The target is a SnoaL-like domain-containing protein, with this sequence: MSQTDIRTALTDLLFTPDLDLHEATDRHFAPDYRQRTDGEWADREGFVEHIAHLRTIVATGSVEVHDELYDGARYADRHTVEITKTDGSTVRTEVYVFGEFAPDGRFSRIEETTLMLHGSEADRNLGSAR

The starting design is an 87-residue minibinder: KKKKKKKKKGKKGKKGLSKKKRRLLKLKKRQKKNFREVKRYFRKQIRKAKKEGKDSGELKKLLKKFSAFLQIERQFMKLLRRAIKKQ

Predicted complex (target, then binder):
């Protein structure tokens, strides 16, 4: 019974276009999942809408986890996501995460703050875009 | 003054710490630096937004984002201190 790996979750959500979004979400996120990004909460439905939107603009990308800590059901990390959008432009974002796992190892909650390292002003709120 | 001559085997400072505990202490030091730098960044952005007369909506979003970051910092450090204590 293993806890979700954030690298795998983000790759399935954003960088594996042949994987159905609902299947990707069900793999890694509990039915009652909620996410707070930059101070704004979304329930599971809102999170899925956000990812669906991102899938329309992301061509490819990657995630690199720099620091990571698991402690019981609680989780924290610092990672960067780098994307190339369908228009050819690139965005690189540093993300600080604190999360909690459901008993089955899926995420039940993530809180995160995003910091754009590279991109246009239009991309600054990409982590909350719908 | 009351030195423990051997933390089991005659040691003090970091002598006798587990490899896992040493990694966690190093992570703590790195995260404190990272958090300090991010806070400096947010404070700079907030000062800039105020100086440029950004509308209240833009400034409010920035302050909310900073508040959310501070909550993550507190939770991360609490989790890290707990993990170190377990070693």
């Amino acid at each position: 019974m293993s806890q979700t790996d954030i690298r795998t979750a983000l790759t399935d959500l954003l960088f594996t276009p042949d994987l159905d979004l609902h299947e990707a979400t069900d793999r890694h996120f509990a039915p009652d999942y909620r996410q707070r990004t930059d101070g704004e909460w979304a329930d599971r439905e809102g999170f899925v809408e956000h990812i669906a939107h991102l899938r329309t603009i992301v061509a490819t990308g990657s995630v690199e986890v720099h620091d990571e800590l698991y402690d019981g059901a609680r989780y924290a990390d610092r990672h960067t996501v780098e994307i190339t959008k369908t228009d050819g432009s690139t965005v690189r974002t540093e993300v600080y995460v604190f999360g909690e796992f459901a008993p089955d190892g899926r995420f039940s909650r993530i809180e995160e703050t995003t910091l754009m390292l590279h991109g246009s002003e239009a991309d600054r709120n990409l982590g909350s875009a719908r | 003054k009351k030195k423990k001559k051997k933390k089991k085997k005659g040691k003090k400072g970091k002598k006798g710490l587990s490899k896992k505990k040493r990694r966690l202490l190093k992570l703590k030091k790195r995260q404190k630096k990272n958090f300090r730098e991010v806070k400096r960044y947010f404070r700079k952005q907030i000062r800039k937004a105020k100086k440029e007369g950004k509308d209240s909506g833009e400034l409010k979003k920035l302050l909310k984002k900073f508040s959310a970051f501070l909550q993550i910092e507190r939770q991360f450090m609490k989790l890290l201190r707990r993990a170190i204590k377990k070693q």

The binder's second and third helices lie across a site made mostly of strands. There the target offers nonpolar surface on Leu69, Tyr96, Phe98 and Leu115, among acidic residues such as Asp38, Glu40, Asp67 and Asp71 and the basic Arg36, Arg74 and Arg78. All structures and binding effects described here are computed, and none is measured. Each step makes substitutions in the template, meaning the best binder so far.

What does K26I/Q75L do to the starting design? The binder's Lys26 has no steady contact, while its Gln75 rests against the target's Phe98. The result is a large predicted loss, with no reliable placement on the target. Leucine would seem a reasonable neighbor for an aromatic ring, and the contacts do not explain the loss.

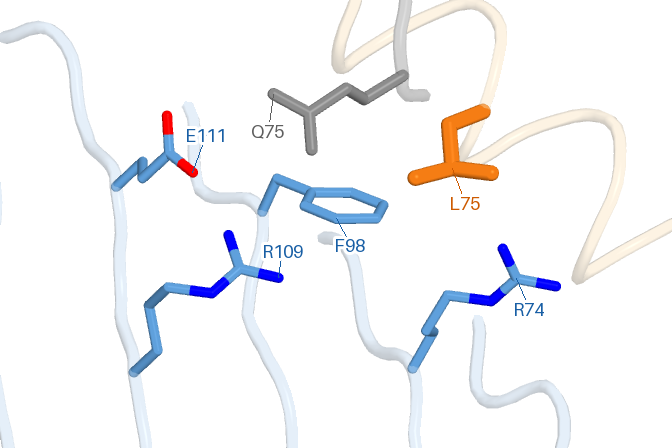
Q75L near the target's Arg74, Phe98, Arg109 and Glu111, with the old side chain in gray, the new one in orange and target residues in blue. Only one of the repeated predictions is pictured each time, with dashes for its possible hydrogen bonds; only those that persist from model to model count as bonds in the text.

How does N34P/R82S fare? The binder's Asn34 lies against the target's Arg78, and its Arg82 forms a salt bridge with the target's Asp71, close to the like-charged Arg74. The variant underperforms badly in silico and finds no dependable binding position. Proline lacks the backbone NH that a helix needs, and serine gives up the salt bridge, so either could contribute.

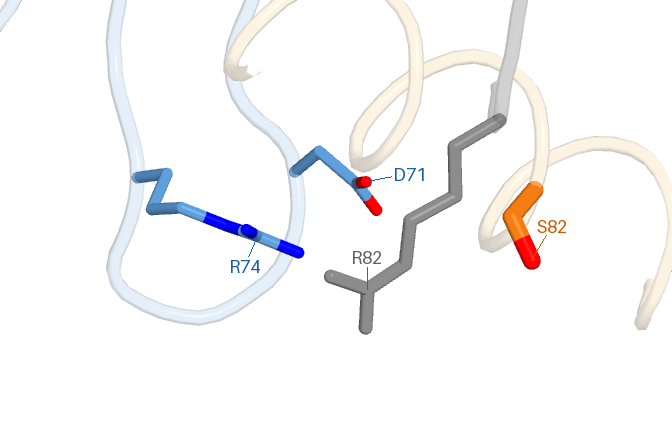
R82S beside the target's Asp71 and Arg74.

What follows from A68L/Q75H? The binder's Ala68 only grazes the target's Asp38, Gly39 and Thr113, and its Gln75 meets Phe98. A large loss is predicted. Leu68 now presses on the target's Asp38 and Gly39, and His75 keeps the Phe98 contact. The binder's Lys65 gains a hydrogen bond to the target's Thr114, but its Phe69 loses a backbone hydrogen bond to Thr113. Leucine may crowd the target's loop, though histidine could also be responsible.

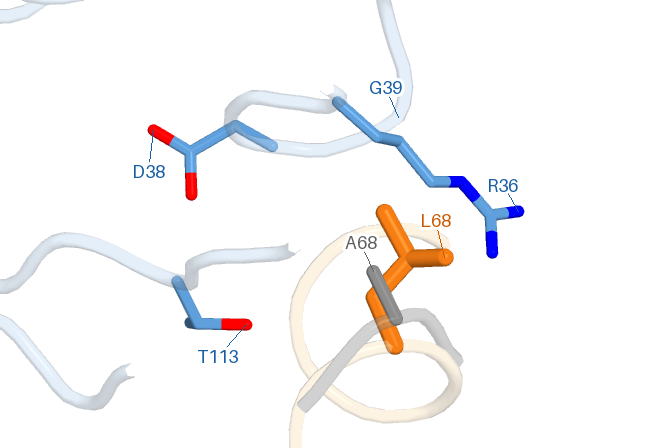
A68L with the target's Arg36, Asp38, Gly39 and Thr113.

What about N34P/K64A? The binder's Asn34 touches the target's Arg78, while its Lys64 lies along Gly39 and Glu40 and pairs with the latter's charge. This gives a predicted loss. Pro34 still touches Arg78, but Ala64 holds no steady contact, and neighboring Lys65 slips off the target's Thr113. Both the missing salt bridge and a strained helix are plausible causes.

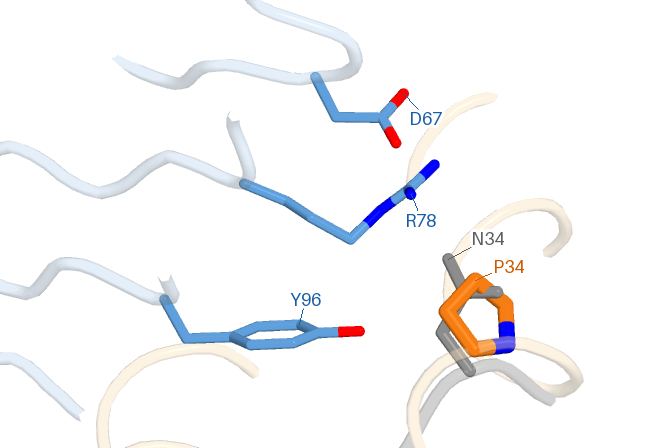
N34P near the target's Asp67, Arg78 and Tyr96.

How does the design respond to F35Y/V38I? The binder's Phe35 and Val38 both sit on the target's Tyr96, and Val38 also reaches Leu115. The variant underperforms in silico. Both new residues keep those partners, but the binder's Asn34 loses the target's Arg78. An extra hydroxyl or carbon may be enough to shift a closely fitted helix.

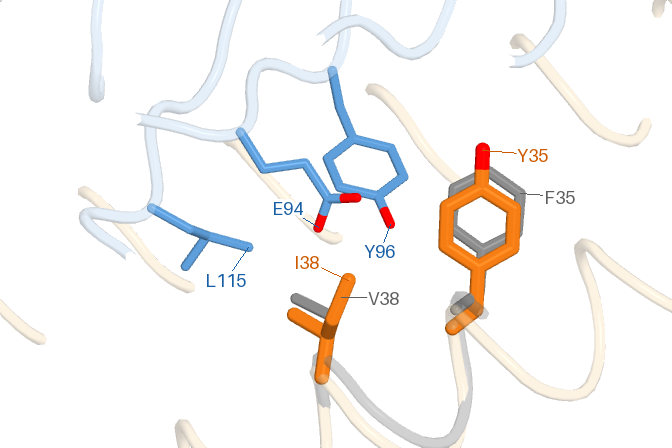
F35Y/V38I with the target's Glu94, Tyr96 and Leu115.

What is the effect of R30K/R82Y? The binder's Arg30 and Arg82 form salt bridges with the target's Asp67 and Asp71, respectively, each near a target arginine. The prediction is essentially unchanged, and the template stays. Lys30 preserves its salt bridge, while Tyr82 simply rests against Asp71. A positive charge at binder position 82 therefore appears dispensable.

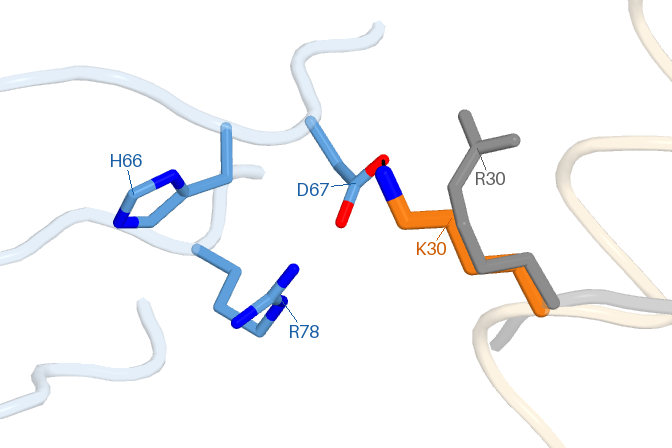
R30K beside the target's His66, Asp67 and Arg78.

What happens with L27E/F76E? The binder's Leu27 lies against the target's Asp67, and its Phe76 covers Ala76 and Asp77. The predicted loss is large, and no trustworthy complex emerges. Each substitution puts a negative charge near an aspartate while removing nonpolar surface, so repulsion and the cost of burying a charge are likely reasons.

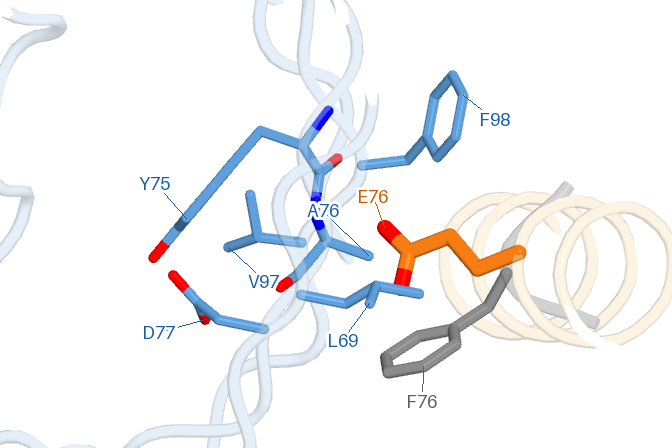
F76E among the target's Leu69, Tyr75, Ala76, Asp77, Val97 and Phe98.

Where does L24Q/K64R lead? The binder's Leu24 just brushes the target's Leu69, and its Lys64 pairs with Glu40 beside Gly39. This variant falls far behind in silico, with its placement uncertain. Arginine retains the positive charge, which casts some suspicion on the polar glutamine, but this step cannot separate the two.

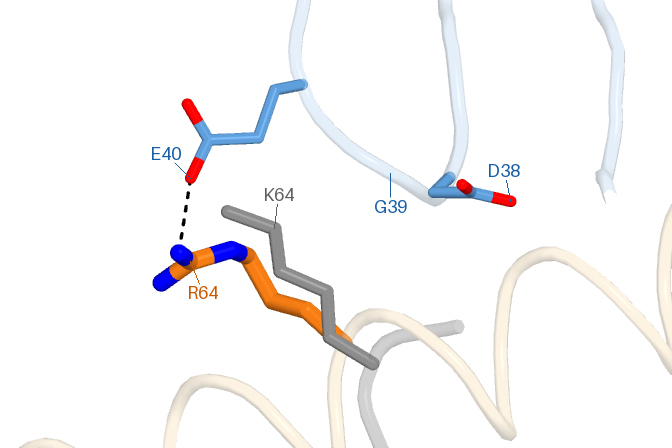
K64R next to the target's Asp38, Gly39 and Glu40.

What comes of K61R/Q75M? The binder's Lys61 has no steady partner, and its Gln75 lies on the target's Phe98. The outcome is a large predicted gain, and this variant becomes the template. Arg61 makes only glancing contact with the target's Asn125, while Met75 stays on Phe98. A flexible, unbranched, nonpolar chain may fit that ring better than glutamine, leucine or histidine does, although none of these substitutions is tested alone.

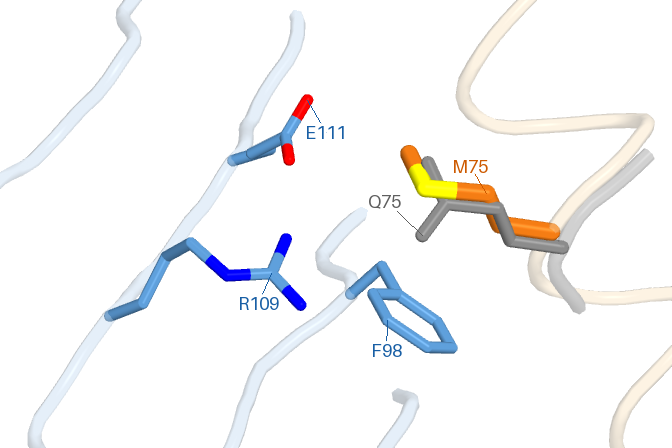
Q75M with the target's Phe98, Arg109 and Glu111.

How does N34Q/F76W compare with this template? The binder's Asn34 now touches the target's Arg78 and Tyr96, and its Phe76 covers Ala76 and Asp77. The two designs perform about equally in silico, so neither substitution is kept. Gln34 hydrogen-bonds to the target's Tyr96, while Trp76 extends to Asp67 and hydrogen-bonds to the backbone of Asp77 and Val97. The new contacts may be offset by costs that are not apparent.

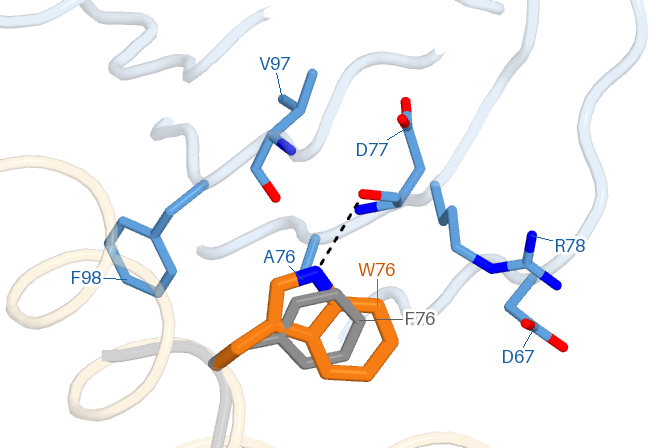
F76W among the target's Asp67, Ala76, Asp77, Arg78, Val97 and Phe98.

What does L27M/I72V bring? The binder's Leu27 touches the target's Asp67, and its Ile72 nestles among Tyr96, Glu111, Glu112 and Thr113. There is no clear predicted change, and the template stands. Met27 keeps its partner, but the shorter Val72 no longer reaches Thr113. The binder's Asn34 and Lys65 also lose the target's Tyr96 and Thr113, respectively. The remaining nonpolar packing seems sufficient.

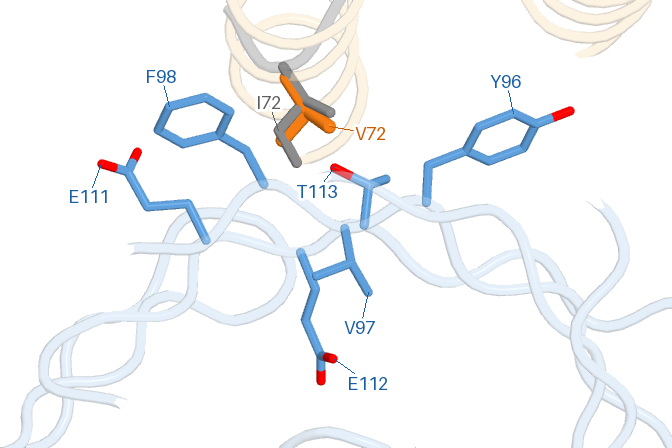
I72V with the target's Tyr96, Phe98, Glu111, Glu112 and Thr113.

How does L24I/N34L turn out? The binder's Leu24 skims the target's Leu69, and its Asn34 sits against Arg78 and Tyr96. A large predicted loss follows, without a credible bound arrangement. Leucine at 34 removes a polar group beside an arginine, while isoleucine at 24 branches near the backbone and may suit the helix less well. Either could matter.

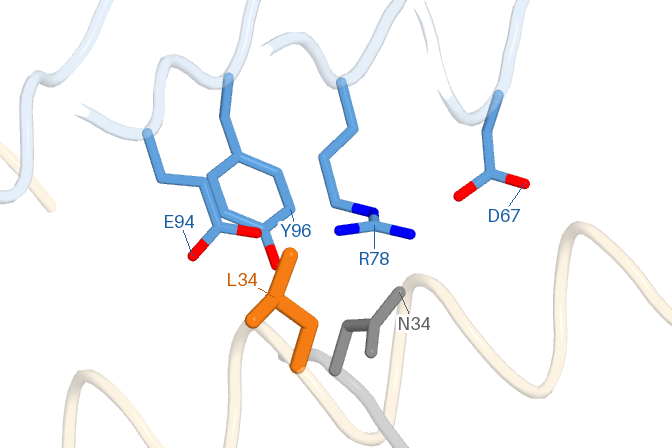
N34L near the target's Asp67, Arg78, Glu94 and Tyr96.

And V38L/K65F? The binder's Val38 contacts the target's Tyr96 and Leu115. Its Lys65 lies on the target's Thr113, forms a salt bridge with Asp38 and hydrogen-bonds to the Thr114 backbone. The variant severely underperforms in silico and cannot be placed reliably. Phenylalanine can make neither of lysine's polar interactions, and leucine, like isoleucine earlier, may be too large for position 38.

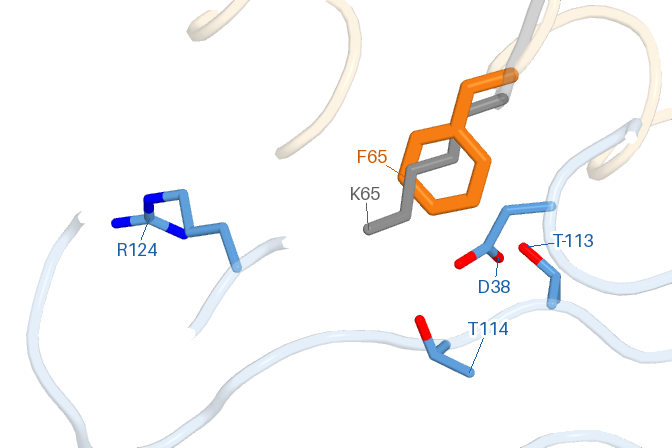
K65F beside the target's Asp38, Thr113, Thr114 and Arg124.

What results from K64R/L79M? The binder's Lys64 touches the target's Gly39 and pairs with Glu40, while its Leu79 sits among Leu69, Asp71, Arg74, Tyr75 and Phe98. The prediction holds level, leaving the template in place. Arg64 keeps the salt bridge, and Met79 retains leucine's partners and adds the target's Tyr70. Arginine's acceptance here points toward L24Q as the cause of that earlier loss, although the template has since changed.

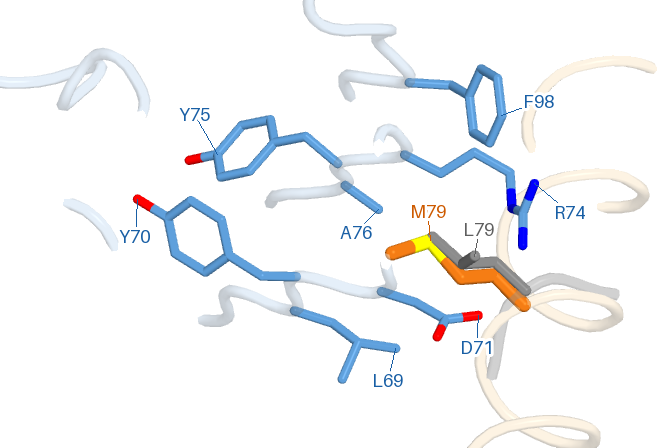
L79M among the target's Leu69, Tyr70, Asp71, Arg74, Tyr75 and Phe98.

What does L24V/F69W do? The binder's Leu24 lightly touches the target's Leu69. Its Phe69 lies on Tyr96 and Thr113, with a backbone hydrogen bond to the latter. The predicted loss is large, and the binding position becomes uncertain. Tryptophan may be too bulky here. However, every variant that replaces Leu24 has lost heavily, so that residue may support the binder's shape in a way its slight target contact does not reveal.

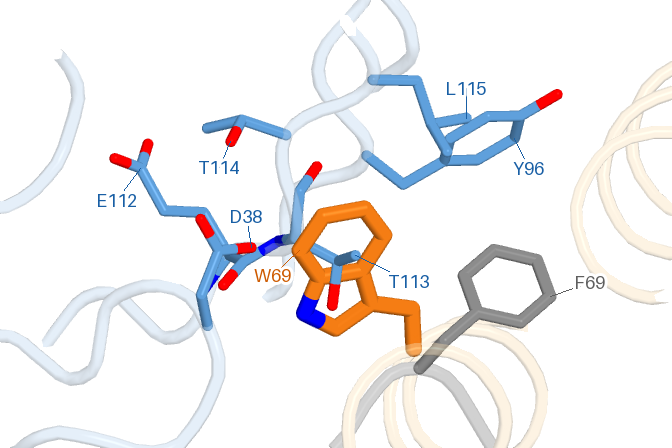
F69W near the target's Asp38, Tyr96, Glu112, Thr113, Thr114 and Leu115.

How does Q31M/F76W fare? The binder's Gln31 rests on and hydrogen-bonds to the target's Asp67, and its Phe76 covers Ala76 and Asp77. The variant outperforms the template in silico and replaces it. Met31 gives up the hydrogen bond but spans the target's Asp67 and Tyr96. Trp76 again reaches Asp67 and hydrogen-bonds to the backbone of Asp77 and Val97, and it also touches Leu69. Since F76W brought no gain alongside N34Q, the benefit may come from methionine's packing or from the two new residues together.

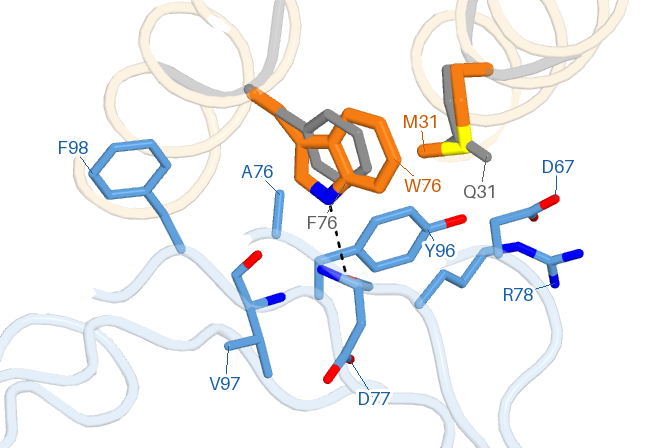
Q31M/F76W with the target's Asp67, Ala76, Asp77, Arg78, Tyr96, Val97 and Phe98.

What is the effect of A68G/L80I? The binder's Ala68 grazes the target's Arg36, Asp38, Gly39 and Thr113, and its Leu80 lies on Leu69. The result is a tie in silico, so the template is retained. Gly68 still skims Arg36 and Thr113, and Ile80 stays on Leu69. The binder's Arg82 regains a salt bridge with the target's Asp71, and its Ala83 meets Leu69. These additions may be minor, or may balance glycine's cost to the helix.

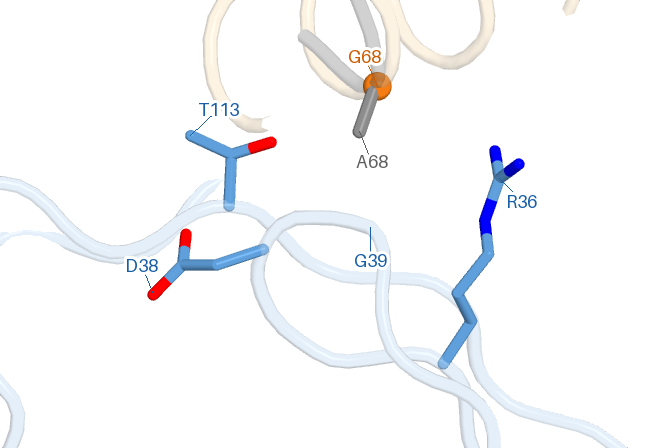
A68G with the target's Arg36, Asp38, Gly39 and Thr113.

The best design overall carries Q31M/K61R/Q75M/F76W. It shows a large predicted gain over the start and has a confidently modelled interface: KKKKKKKKKGKKGKKGLSKKKRRLLKLKKRMKKNFREVKRYFRKQIRKAKKEGKDSGELKRLLKKFSAFLQIERMWMKLLRRAIKKQ

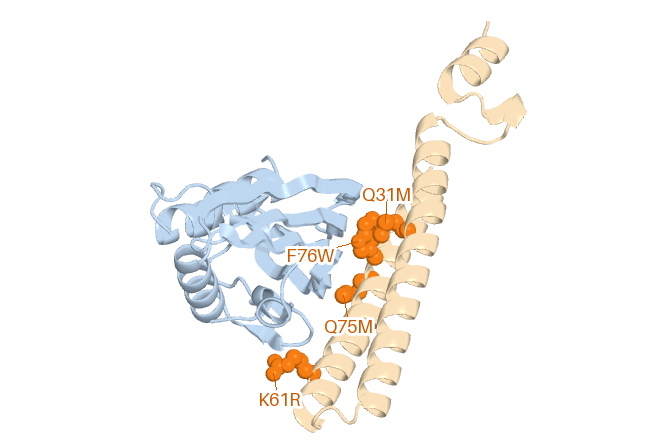
The whole final complex, with the target in pale blue, the binder in pale orange and side chains that differ from the start as orange spheres.

For this target, the predictions favor a nonpolar binder face with positive charges around it. The binder's Met31, Phe35, Val38, Phe69 and Ile72 surround the target's Tyr96, while its Val38, Tyr41 and Phe42 cover Leu115. Its Met75 and Leu79 meet the target's Phe98, and its Trp76 combines a broad ring with hydrogen bonds to the target's backbone. Basic residues suit binder positions 30, 64 and 65, facing the target's Asp67, Glu40 and Asp38. Position 34 appears to suit an amide and position 68 a small residue, while positions 27, 72, 79 and 80 accept the similar nonpolar residues tried.

The predictions argue against acidic residues at binder positions 27 and 76, proline at 34, extra bulk at 38, 68 and 69, and replacing Leu24 or Lys65. Because every step pairs two substitutions, these preferences for individual positions remain inferences.